Redesigning a minibinder for a Nostocales response regulator

The target, a response regulator receiver protein from Nostocales: MNKIYGSHNFENVNLSDDTKDLDILPELTILVVDDDENMRLSLTDIFEICGIKVMTASNALEAFDLVEKFKLDLLISDINMPGENGYWLIEQIRKITSPKKSEIPAIAYTGNTEANAQKKALASGFQTYIQKPSKIQHLLTEVTKLLKFSQKLPGN

The starting binder, 65 residues long: MRHRFEREFDGQPFVIFVDLFDDGSYDFEIDYPETMPVDPAVAQRFINMAEAKALLARNEERRQQ

The predicted pose of the binder on its target:
């Protein structure tokens, strides 16, 4: 029997810890888009632990097809991908006629270190920008915020 | 308090234990069979699962208090 051990602290918890309801949300589907297989597998592991269904895409064209074909509740996408990038992807999604698809909450989750990468991601249509590497609690906090916000909006 | 979660990898079970402490810290232990092909990338995936489980366990304990 092999063993792995670790000791950690939860991140500094303040009154805005939104992860407290993560495991009681309705069954949701998140699309994870990243050309790195290990990243797709790792994020899938994390969200499935939380009871969230995950679909994955390895490139922007595949991701766009999935957004058009399936009902998805949140997008997490890298920006730097071979072929079309994450900016292109979110710009195309925001142009879809159906508001249920075009208004999908979207997180840019990327190792991009360009100056102004965050401003460009938000201007392209992402709601949130998270730079890799990020702690799992931070990622789950931002996911939960967006899922709660989209479920609270009138007319959505 | 100790929480126990069983998962599968490569068709074989492994177990995650999470110990939560009152000072806002936690320990984890991941037990897996010697026959399981765990390279450094898979080991990191198991660690990520343990961290996610720790957060869920904390939420469960807070709801019970």
């Amino acid at each position: 029997m092999n063993k792995i051990y670790g000791s950690h602290n939860f991140e500094n918890v303040n009154l805005s810890d939104d992860t407290k309801d993560l495991d009681i949300l309705p069954e949701l589907t998140i699309l994870v888009v990243d050309d790195d297989e290990n990243m797709r597998l790792s994020l899938t592991d994390i969200f499935e632990i939380c009871g969230i269904k995950v679909m994955t895409a390895s490139n922007a064209l595949e991701a766009f097809d999935l957004v058009e074909k399936f009902k998805l509740d949140l997008l997490i996408s890298d920006i730097n991908m071979p072929g079309e990038n994450g900016y292109w992807l979110i710009e195309q999604i925001r142009k879809i006629t159906s508001p249920k698809k075009s208004e999908i909450p979207a997180i840019a989750y990327t190792g991009n270190t360009e100056a102004n990468a965050q401003k460009k991601a938000l201007a392209s249509g992402f709601q949130t920008y998270i730079q890799k590497p990020s702690k799992i609690q931070h990622l789950l906090t931002e996911v939960t915020k967006l899922l709660k916000f989209s479920q609270k909006l009138p007319g959505n | 308090m100790r929480h126990r979660f069983e998962r599968e990898f490569d068709g074989q079970p492994f177990v995650i234990f999470v110990d939560l402490f009152d000072d806002g810290s936690y320990d984890f232990e991941i037990d897996y069979p010697e026959t399981m092909p765990v390279d450094p990338a898979v080991a990191q995936r198991f660690i990520n699962m343990a961290e996610a489980k720790a957060l869920l366990a904390r939420n469960e304990e807070r709801r019970q208090q």

The site had two parts. The target's N-terminal stretch, Met1 to Phe10, paired with the binder's third strand through backbone hydrogen bonds. Alongside it, the binder's helix lay against a helical surface of the target that mixed hydrophobic residues (Leu41, Ile46, Ile49, Ile136) with polar ones (Ser42, Asp45, Asp23).

Every structure and binding change here was computed by a model that judged each variant's interface, and nothing was measured. At each step, one swap was made in the incumbent, the best binder so far, and the result was compared with it.

Step 1. With Tyr26 to Thr, in the binder's third strand, predicted binding deteriorated. Threonine kept the backbone hydrogen bond to the target's His8 but lost the ring's packing against His8 and Phe10. The binder's Leu20 and Gly24 also let go of Phe10, and new contacts elsewhere did not compensate. The large ring probably helped hold this end of the target's strand in place. Tyrosine stayed.

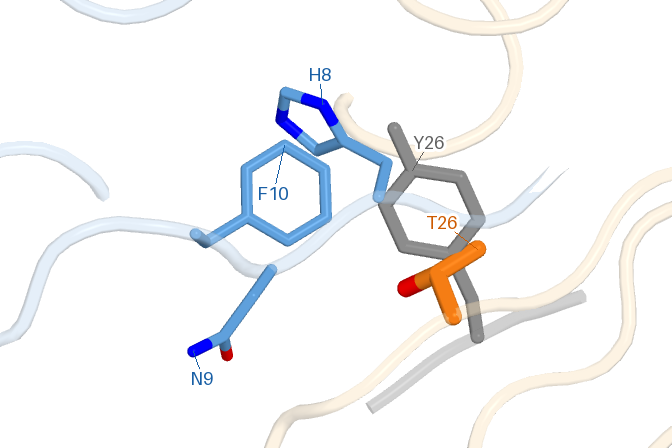
Tyr26 to Thr beside the target's His8, Asn9 and Phe10, with the old side chain gray, the new one orange and target residues blue. Dashes in these pictures mark polar contacts in a single prediction; the description keeps to bonds found in a majority of the models.

Step 2. In silico, Glu51 to Asn in the binder's helix left affinity about the same. Glutamate had hydrogen-bonded to the target's His8 and rested against both His8 and Ile136, whereas the shorter asparagine only grazed them. The salt bridge from the binder's Arg58 to the target's Asp17 disappeared too. These contacts apparently mattered little, and the incumbent stood.

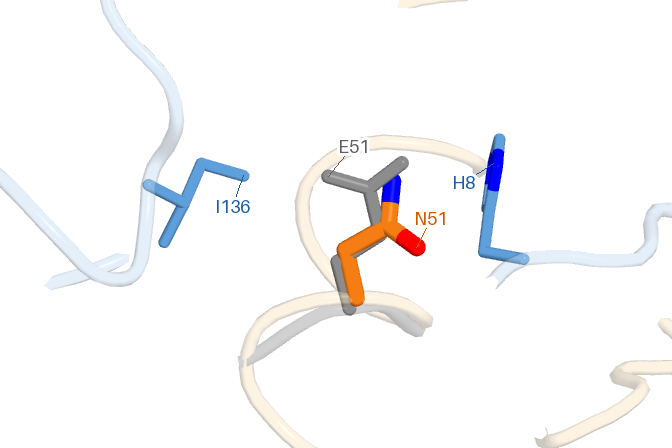
Glu51 to Asn, with the target's His8 and Ile136.

Step 3. Relative to the incumbent, Arg45 to Tyr in the binder's helix was predicted to strongly disfavor complex formation. Arginine had lain against the target's Leu41 and Ser42 and formed a salt bridge with Asp45. The tyrosine variant could not be placed reliably on the target, so its contacts were unknown, though a neutral ring could not have supplied that salt bridge. The swap was dropped.

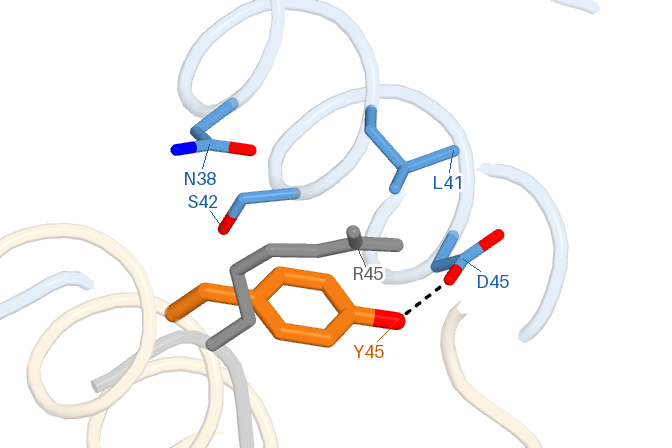
Arg45 to Tyr, with the target's Asn38, Leu41, Ser42 and Asp45.

Step 4. The Asp22 to Pro variant had higher predicted affinity than the incumbent. Neither residue made lasting contact with the target from this binder loop, so contacts did not explain the gain. Proline restricts the backbone, and it may have steadied the turn leading into the third strand. This variant became the incumbent.

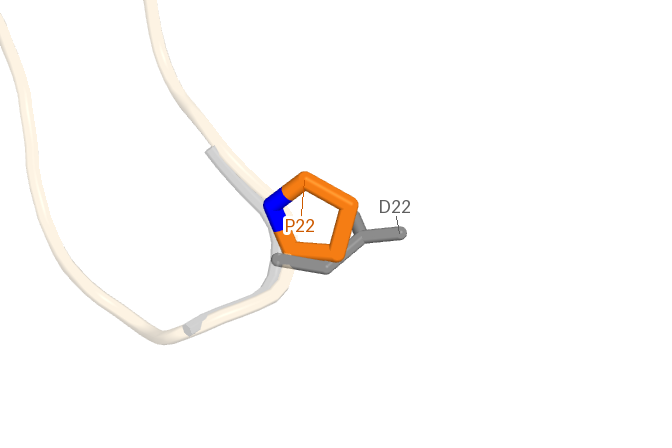
Asp22 to Pro, with no target residue near enough to be drawn.

Step 5. With Arg45 to Ala, modelled binding deteriorated sharply. The salt bridge to the target's Asp45 vanished and the binder shifted, leaving alanine against Met39 with a backbone hydrogen bond to Ser42. The binder's Arg7 now paired with Asp45, but its Ile47, Asn48 and Met49 lost their respective contacts with Ile4, Ser42 and Ile49. This suggested that Arg45 helped fix the helix's position, and it was retained.

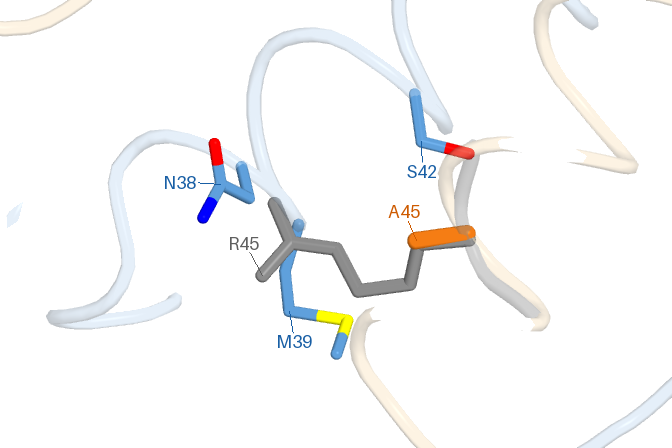
Arg45 to Ala, with the old binder overlaid on the new pose and the target's Asn38, Met39 and Ser42 drawn.

Step 6. In silico, Ala52 to Val in the binder's helix raised affinity. Alanine had scarcely reached the target's Ile46, Ile49 and Ile136, while valine packed against Ile46 and Ile49. Its extra methyl groups probably filled spare room in this hydrophobic patch, outweighing the contacts lost between the binder's Asn48 and Leu56 and the target's Ile46 and Cys50. Val52 joined Pro22 in the incumbent.

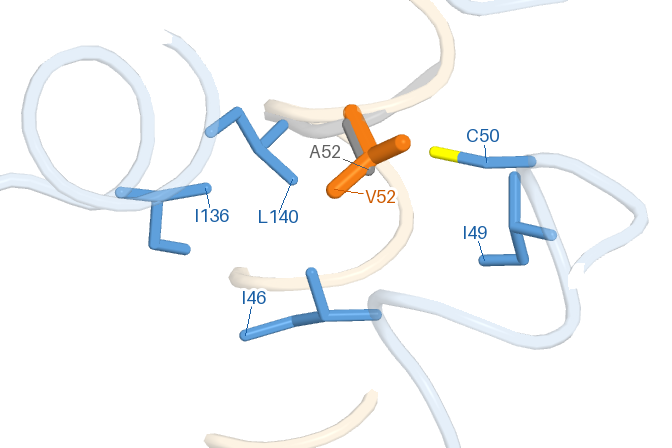
Ala52 to Val, with the target's Ile46, Ile49, Cys50, Ile136 and Leu140.

Step 7. Against the incumbent, Lys53 to His in the binder's helix was predicted to favor complex formation. Both side chains packed against the target's Ile49, but with histidine the binder's Arg7 also reached Ile49, Arg45 touched Ser42, and Leu56 regained Cys50. A mostly uncharged ring may have suited that hydrophobic neighbor better than a flexible, charged lysine. His53 was carried forward.

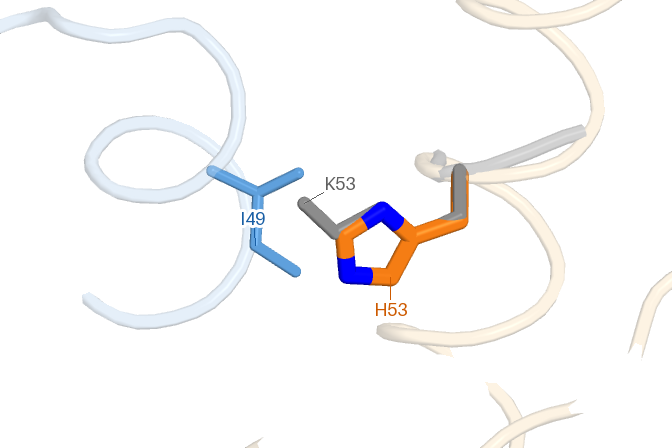
Lys53 to His, with the target's Ile49.

Step 8. The Arg45 to Lys variant had far lower predicted affinity. Despite keeping the positive charge, lysine made no salt bridge to the target's Asp45, lost Leu41 and only brushed Ser42. The binder's neighboring Asn48 also lost its hydrogen bond to Ser42. Taken with tyrosine and alanine, this implied that the site needed arginine's reach and broad guanidinium group as well as its charge. Arginine stayed.

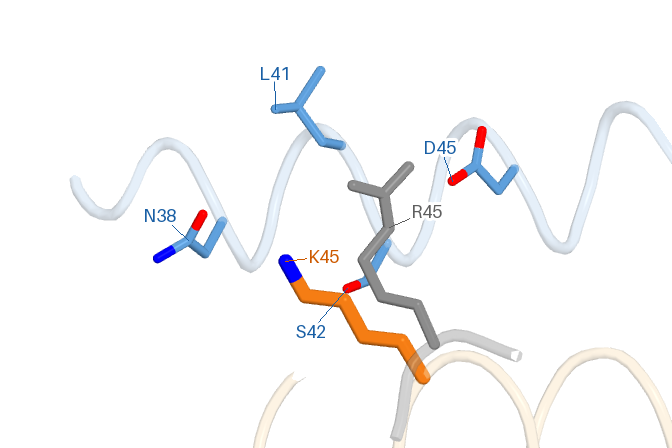
Arg45 to Lys, with the target's Asn38, Leu41, Ser42 and Asp45.

Step 9. With Glu29 to Leu, in the binder's third strand, predicted binding was essentially unchanged. Glutamate had formed a salt bridge with the target's Lys3 and packed against Tyr5, while leucine packed against both. Contact with the lysine's hydrocarbon stem may have made up for the lost charge pair. The incumbent kept Glu29.

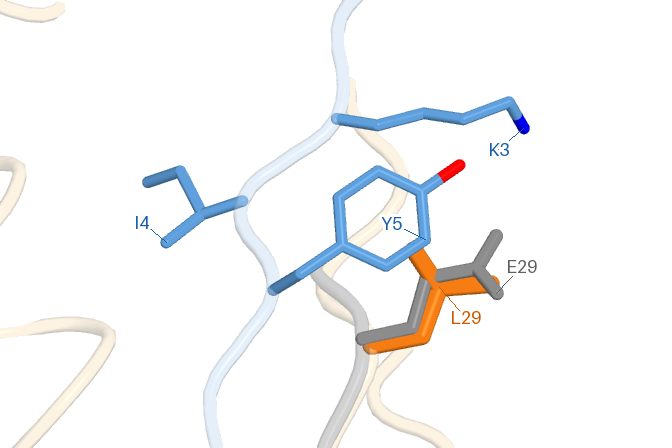
Glu29 to Leu, with the target's Lys3, Ile4 and Tyr5.

Step 10. In silico, Ala41 to Val in the binder's helix did not appreciably alter affinity. Valine turned a glancing touch on the target's Asn38 into packing, while the binder's Arg45 lost contact with Ser42. Unlike at position 52, the added bulk met a polar partner, which probably offered little reward. The swap was not kept.

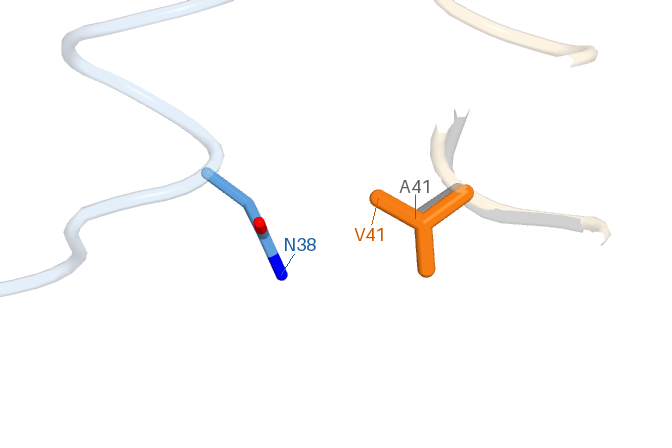
Ala41 to Val, with the target's Asn38.

Step 11. Compared with the incumbent, Ile30 to Gln in the binder's third strand was predicted to disfavor the complex heavily. Isoleucine had both packed against the target's Ile4 and paired with its backbone. Glutamine instead made a backbone hydrogen bond to Asn2, the pose moved, and the binder's Leu20 and Gly24 lost the target's Phe10. Hydrophobic contact at position 30 probably helped keep the strands in register. Isoleucine was retained.

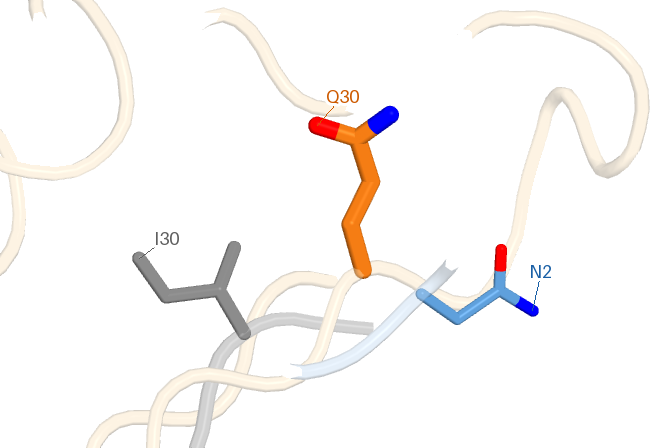
Ile30 to Gln, with the old binder overlaid on the new pose and the target's Asn2 drawn.

Step 12. The Asp31 to Val variant, also altered in the third strand, had predicted affinity similar to the incumbent's. Valine preserved the packing against the target's Met1 and Lys3 but gave up the salt bridge to Lys3. The binder's Glu34 lost a hydrogen bond to Met1, while Glu29 gained one to Tyr5. Again, a single charge pair with Lys3 looked dispensable. Asp31 stayed.

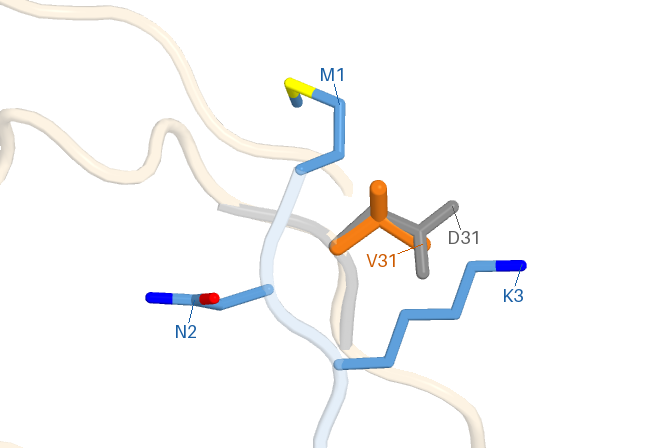
Asp31 to Val, with the target's Met1, Asn2 and Lys3.

Step 13. With Phe28 to Leu, in the same binder strand, modelled binding held roughly steady. Leucine kept the backbone hydrogen bond to the target's Gly6 and the packing on His8, but no longer packed against Tyr5 or Gly6. The binder's Tyr26 picked up the target's Asn9. A smaller hydrophobic side chain seemed sufficient, though it did not displace the incumbent.

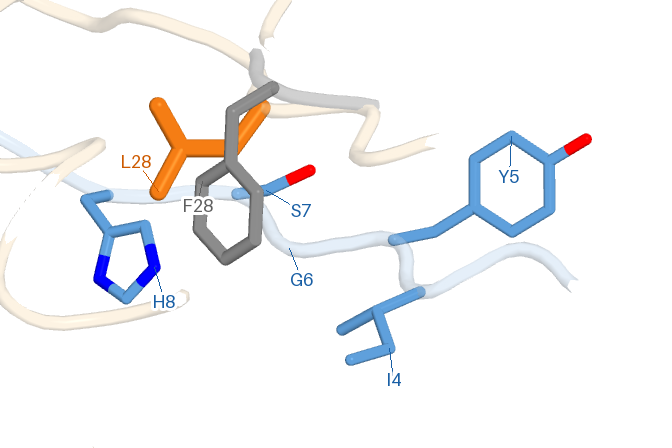
Phe28 to Leu, with the target's strand from Ile4 to His8.

Step 14. In silico, Arg63 to Lys, near the end of the binder's helix, made little difference to affinity. Lysine kept the salt bridge to the target's Asp23 and lost arginine's hydrogen bond to the Lys20 backbone. In contrast to position 45, either basic residue appeared to serve. Arg63 remained.

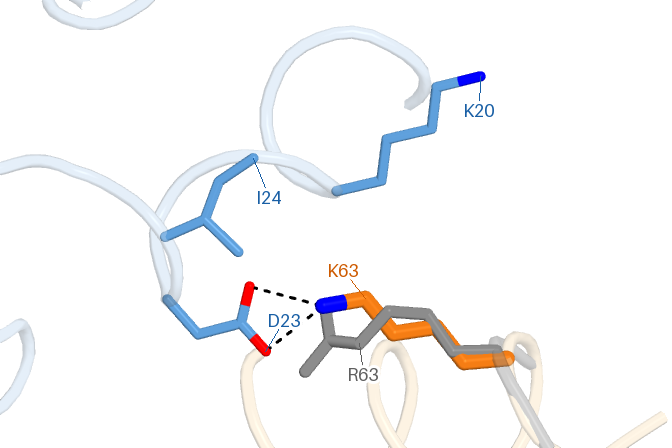
Arg63 to Lys, with the target's Lys20, Asp23 and Ile24.

Step 15. Relative to the incumbent, His53 to Tyr was predicted to leave complex formation about as favorable. Tyrosine packed against the target's Ile49 as histidine had, although the binder's Leu56 lost Cys50. That fitted the idea that a ring suited this spot, with no benefit from a larger one. His53 was kept.

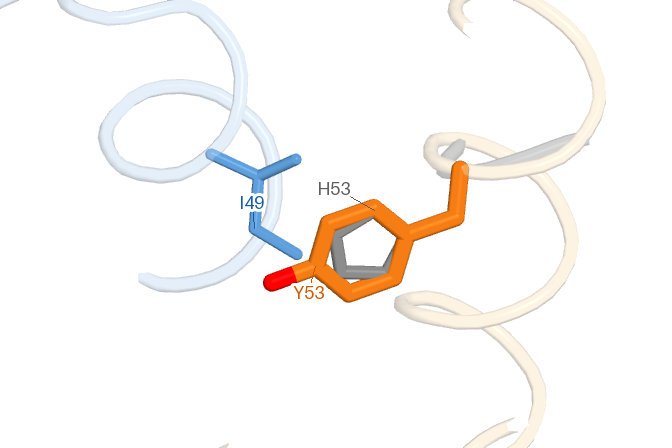
His53 to Tyr, with the target's Ile49.

Step 16. The Asp27 to Glu variant, lengthening a side chain in the binder's third strand, had much the same predicted affinity. A hydrogen bond to the target's Ser7 gave way to simple packing against it, suggesting that the bond contributed little. The incumbent stood.

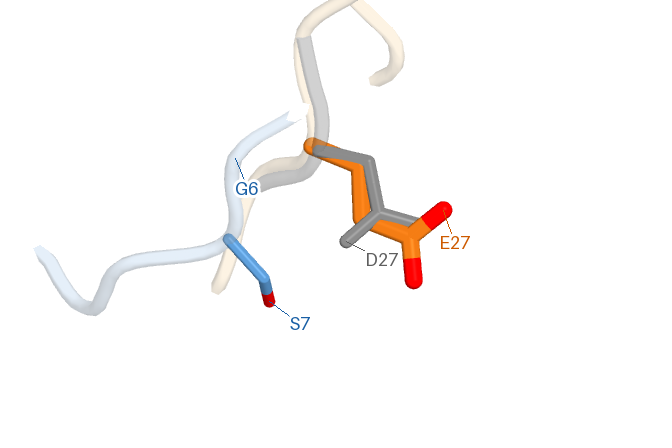
Asp27 to Glu, with the target's Gly6 and Ser7.

Step 17. With Leu20 to Ile, in the binder's second strand, computed binding stayed about level. Both isomers packed against the target's Phe10, so hydrophobic bulk seemed to serve with either branching pattern. Leu20 stayed.

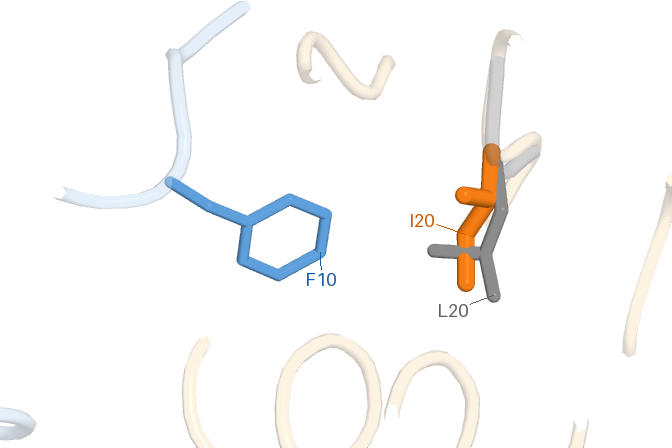
Leu20 to Ile, with the target's Phe10.

Step 18. In silico, Asp27 to His left affinity about where it was. Histidine hydrogen-bonded to the target's Ser7, as aspartate had, and added packing against it. Together with the glutamate result, this suggested a tolerant position that needed no negative charge. Asp27 was retained.

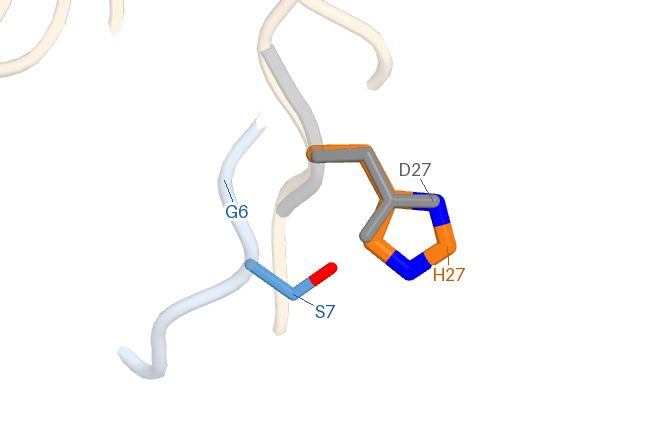
Asp27 to His, with the target's Gly6 and Ser7.

Step 19. Against the incumbent, Ile47 to Leu in the binder's helix had no clear predicted effect on complex formation. Isoleucine had packed against the target's Ile4, which leucine hardly touched, and the binder's Arg45 lost Ser42. This contact with Ile4 seemed less important than the one from Ile30. The swap was not adopted.

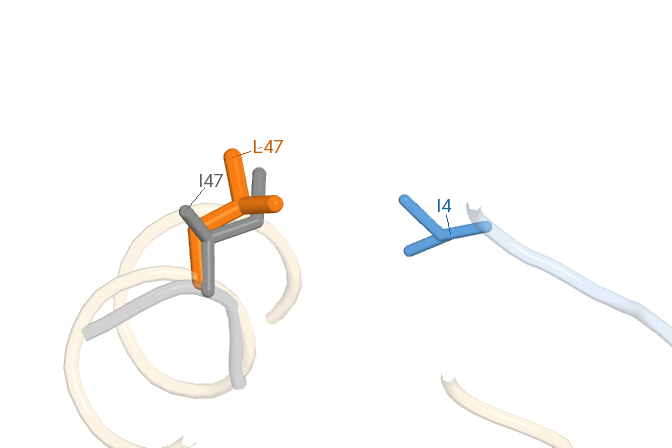
Ile47 to Leu, with the target's Ile4.

The best design overall was the one from step 7, carrying Asp22 to Pro, Ala52 to Val and Lys53 to His. It was predicted to bind far better than the starting binder, and its interface was modelled with confidence.

Its sequence: MRHRFEREFDGQPFVIFVDLFPDGSYDFEIDYPETMPVDPAVAQRFINMAEVHALLARNEERRQQ

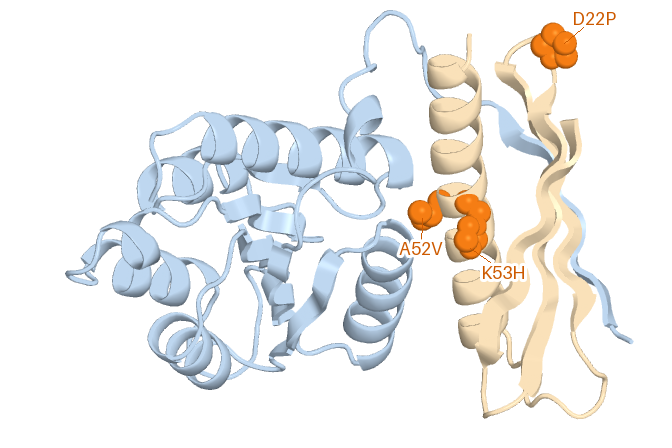
The whole final complex, with the target pale blue, the binder pale orange and the side chains that differ from the start shown as orange spheres.

The predictions favored a binder that paired a strand with the target's N-terminus and backed that pairing with large, mostly hydrophobic side chains: Ile30 against the target's Ile4, and Tyr26 against its His8 and Phe10. On the binder's helix, they favored arginine at 45 to reach the target's Asp45, a branched hydrophobic residue at 52 against Ile46 and Ile49, and a histidine or tyrosine ring at 53 beside Ile49. Proline at binder position 22 was also favored, without steady contact of its own.

Binder positions 20, 27, 28, 29, 31, 41, 47, 51 and 63 each tolerated the single swaps tried, with no predicted gain. The changes the predictions argued against were shrinking Tyr26, making position 30 polar, and replacing Arg45, even with lysine.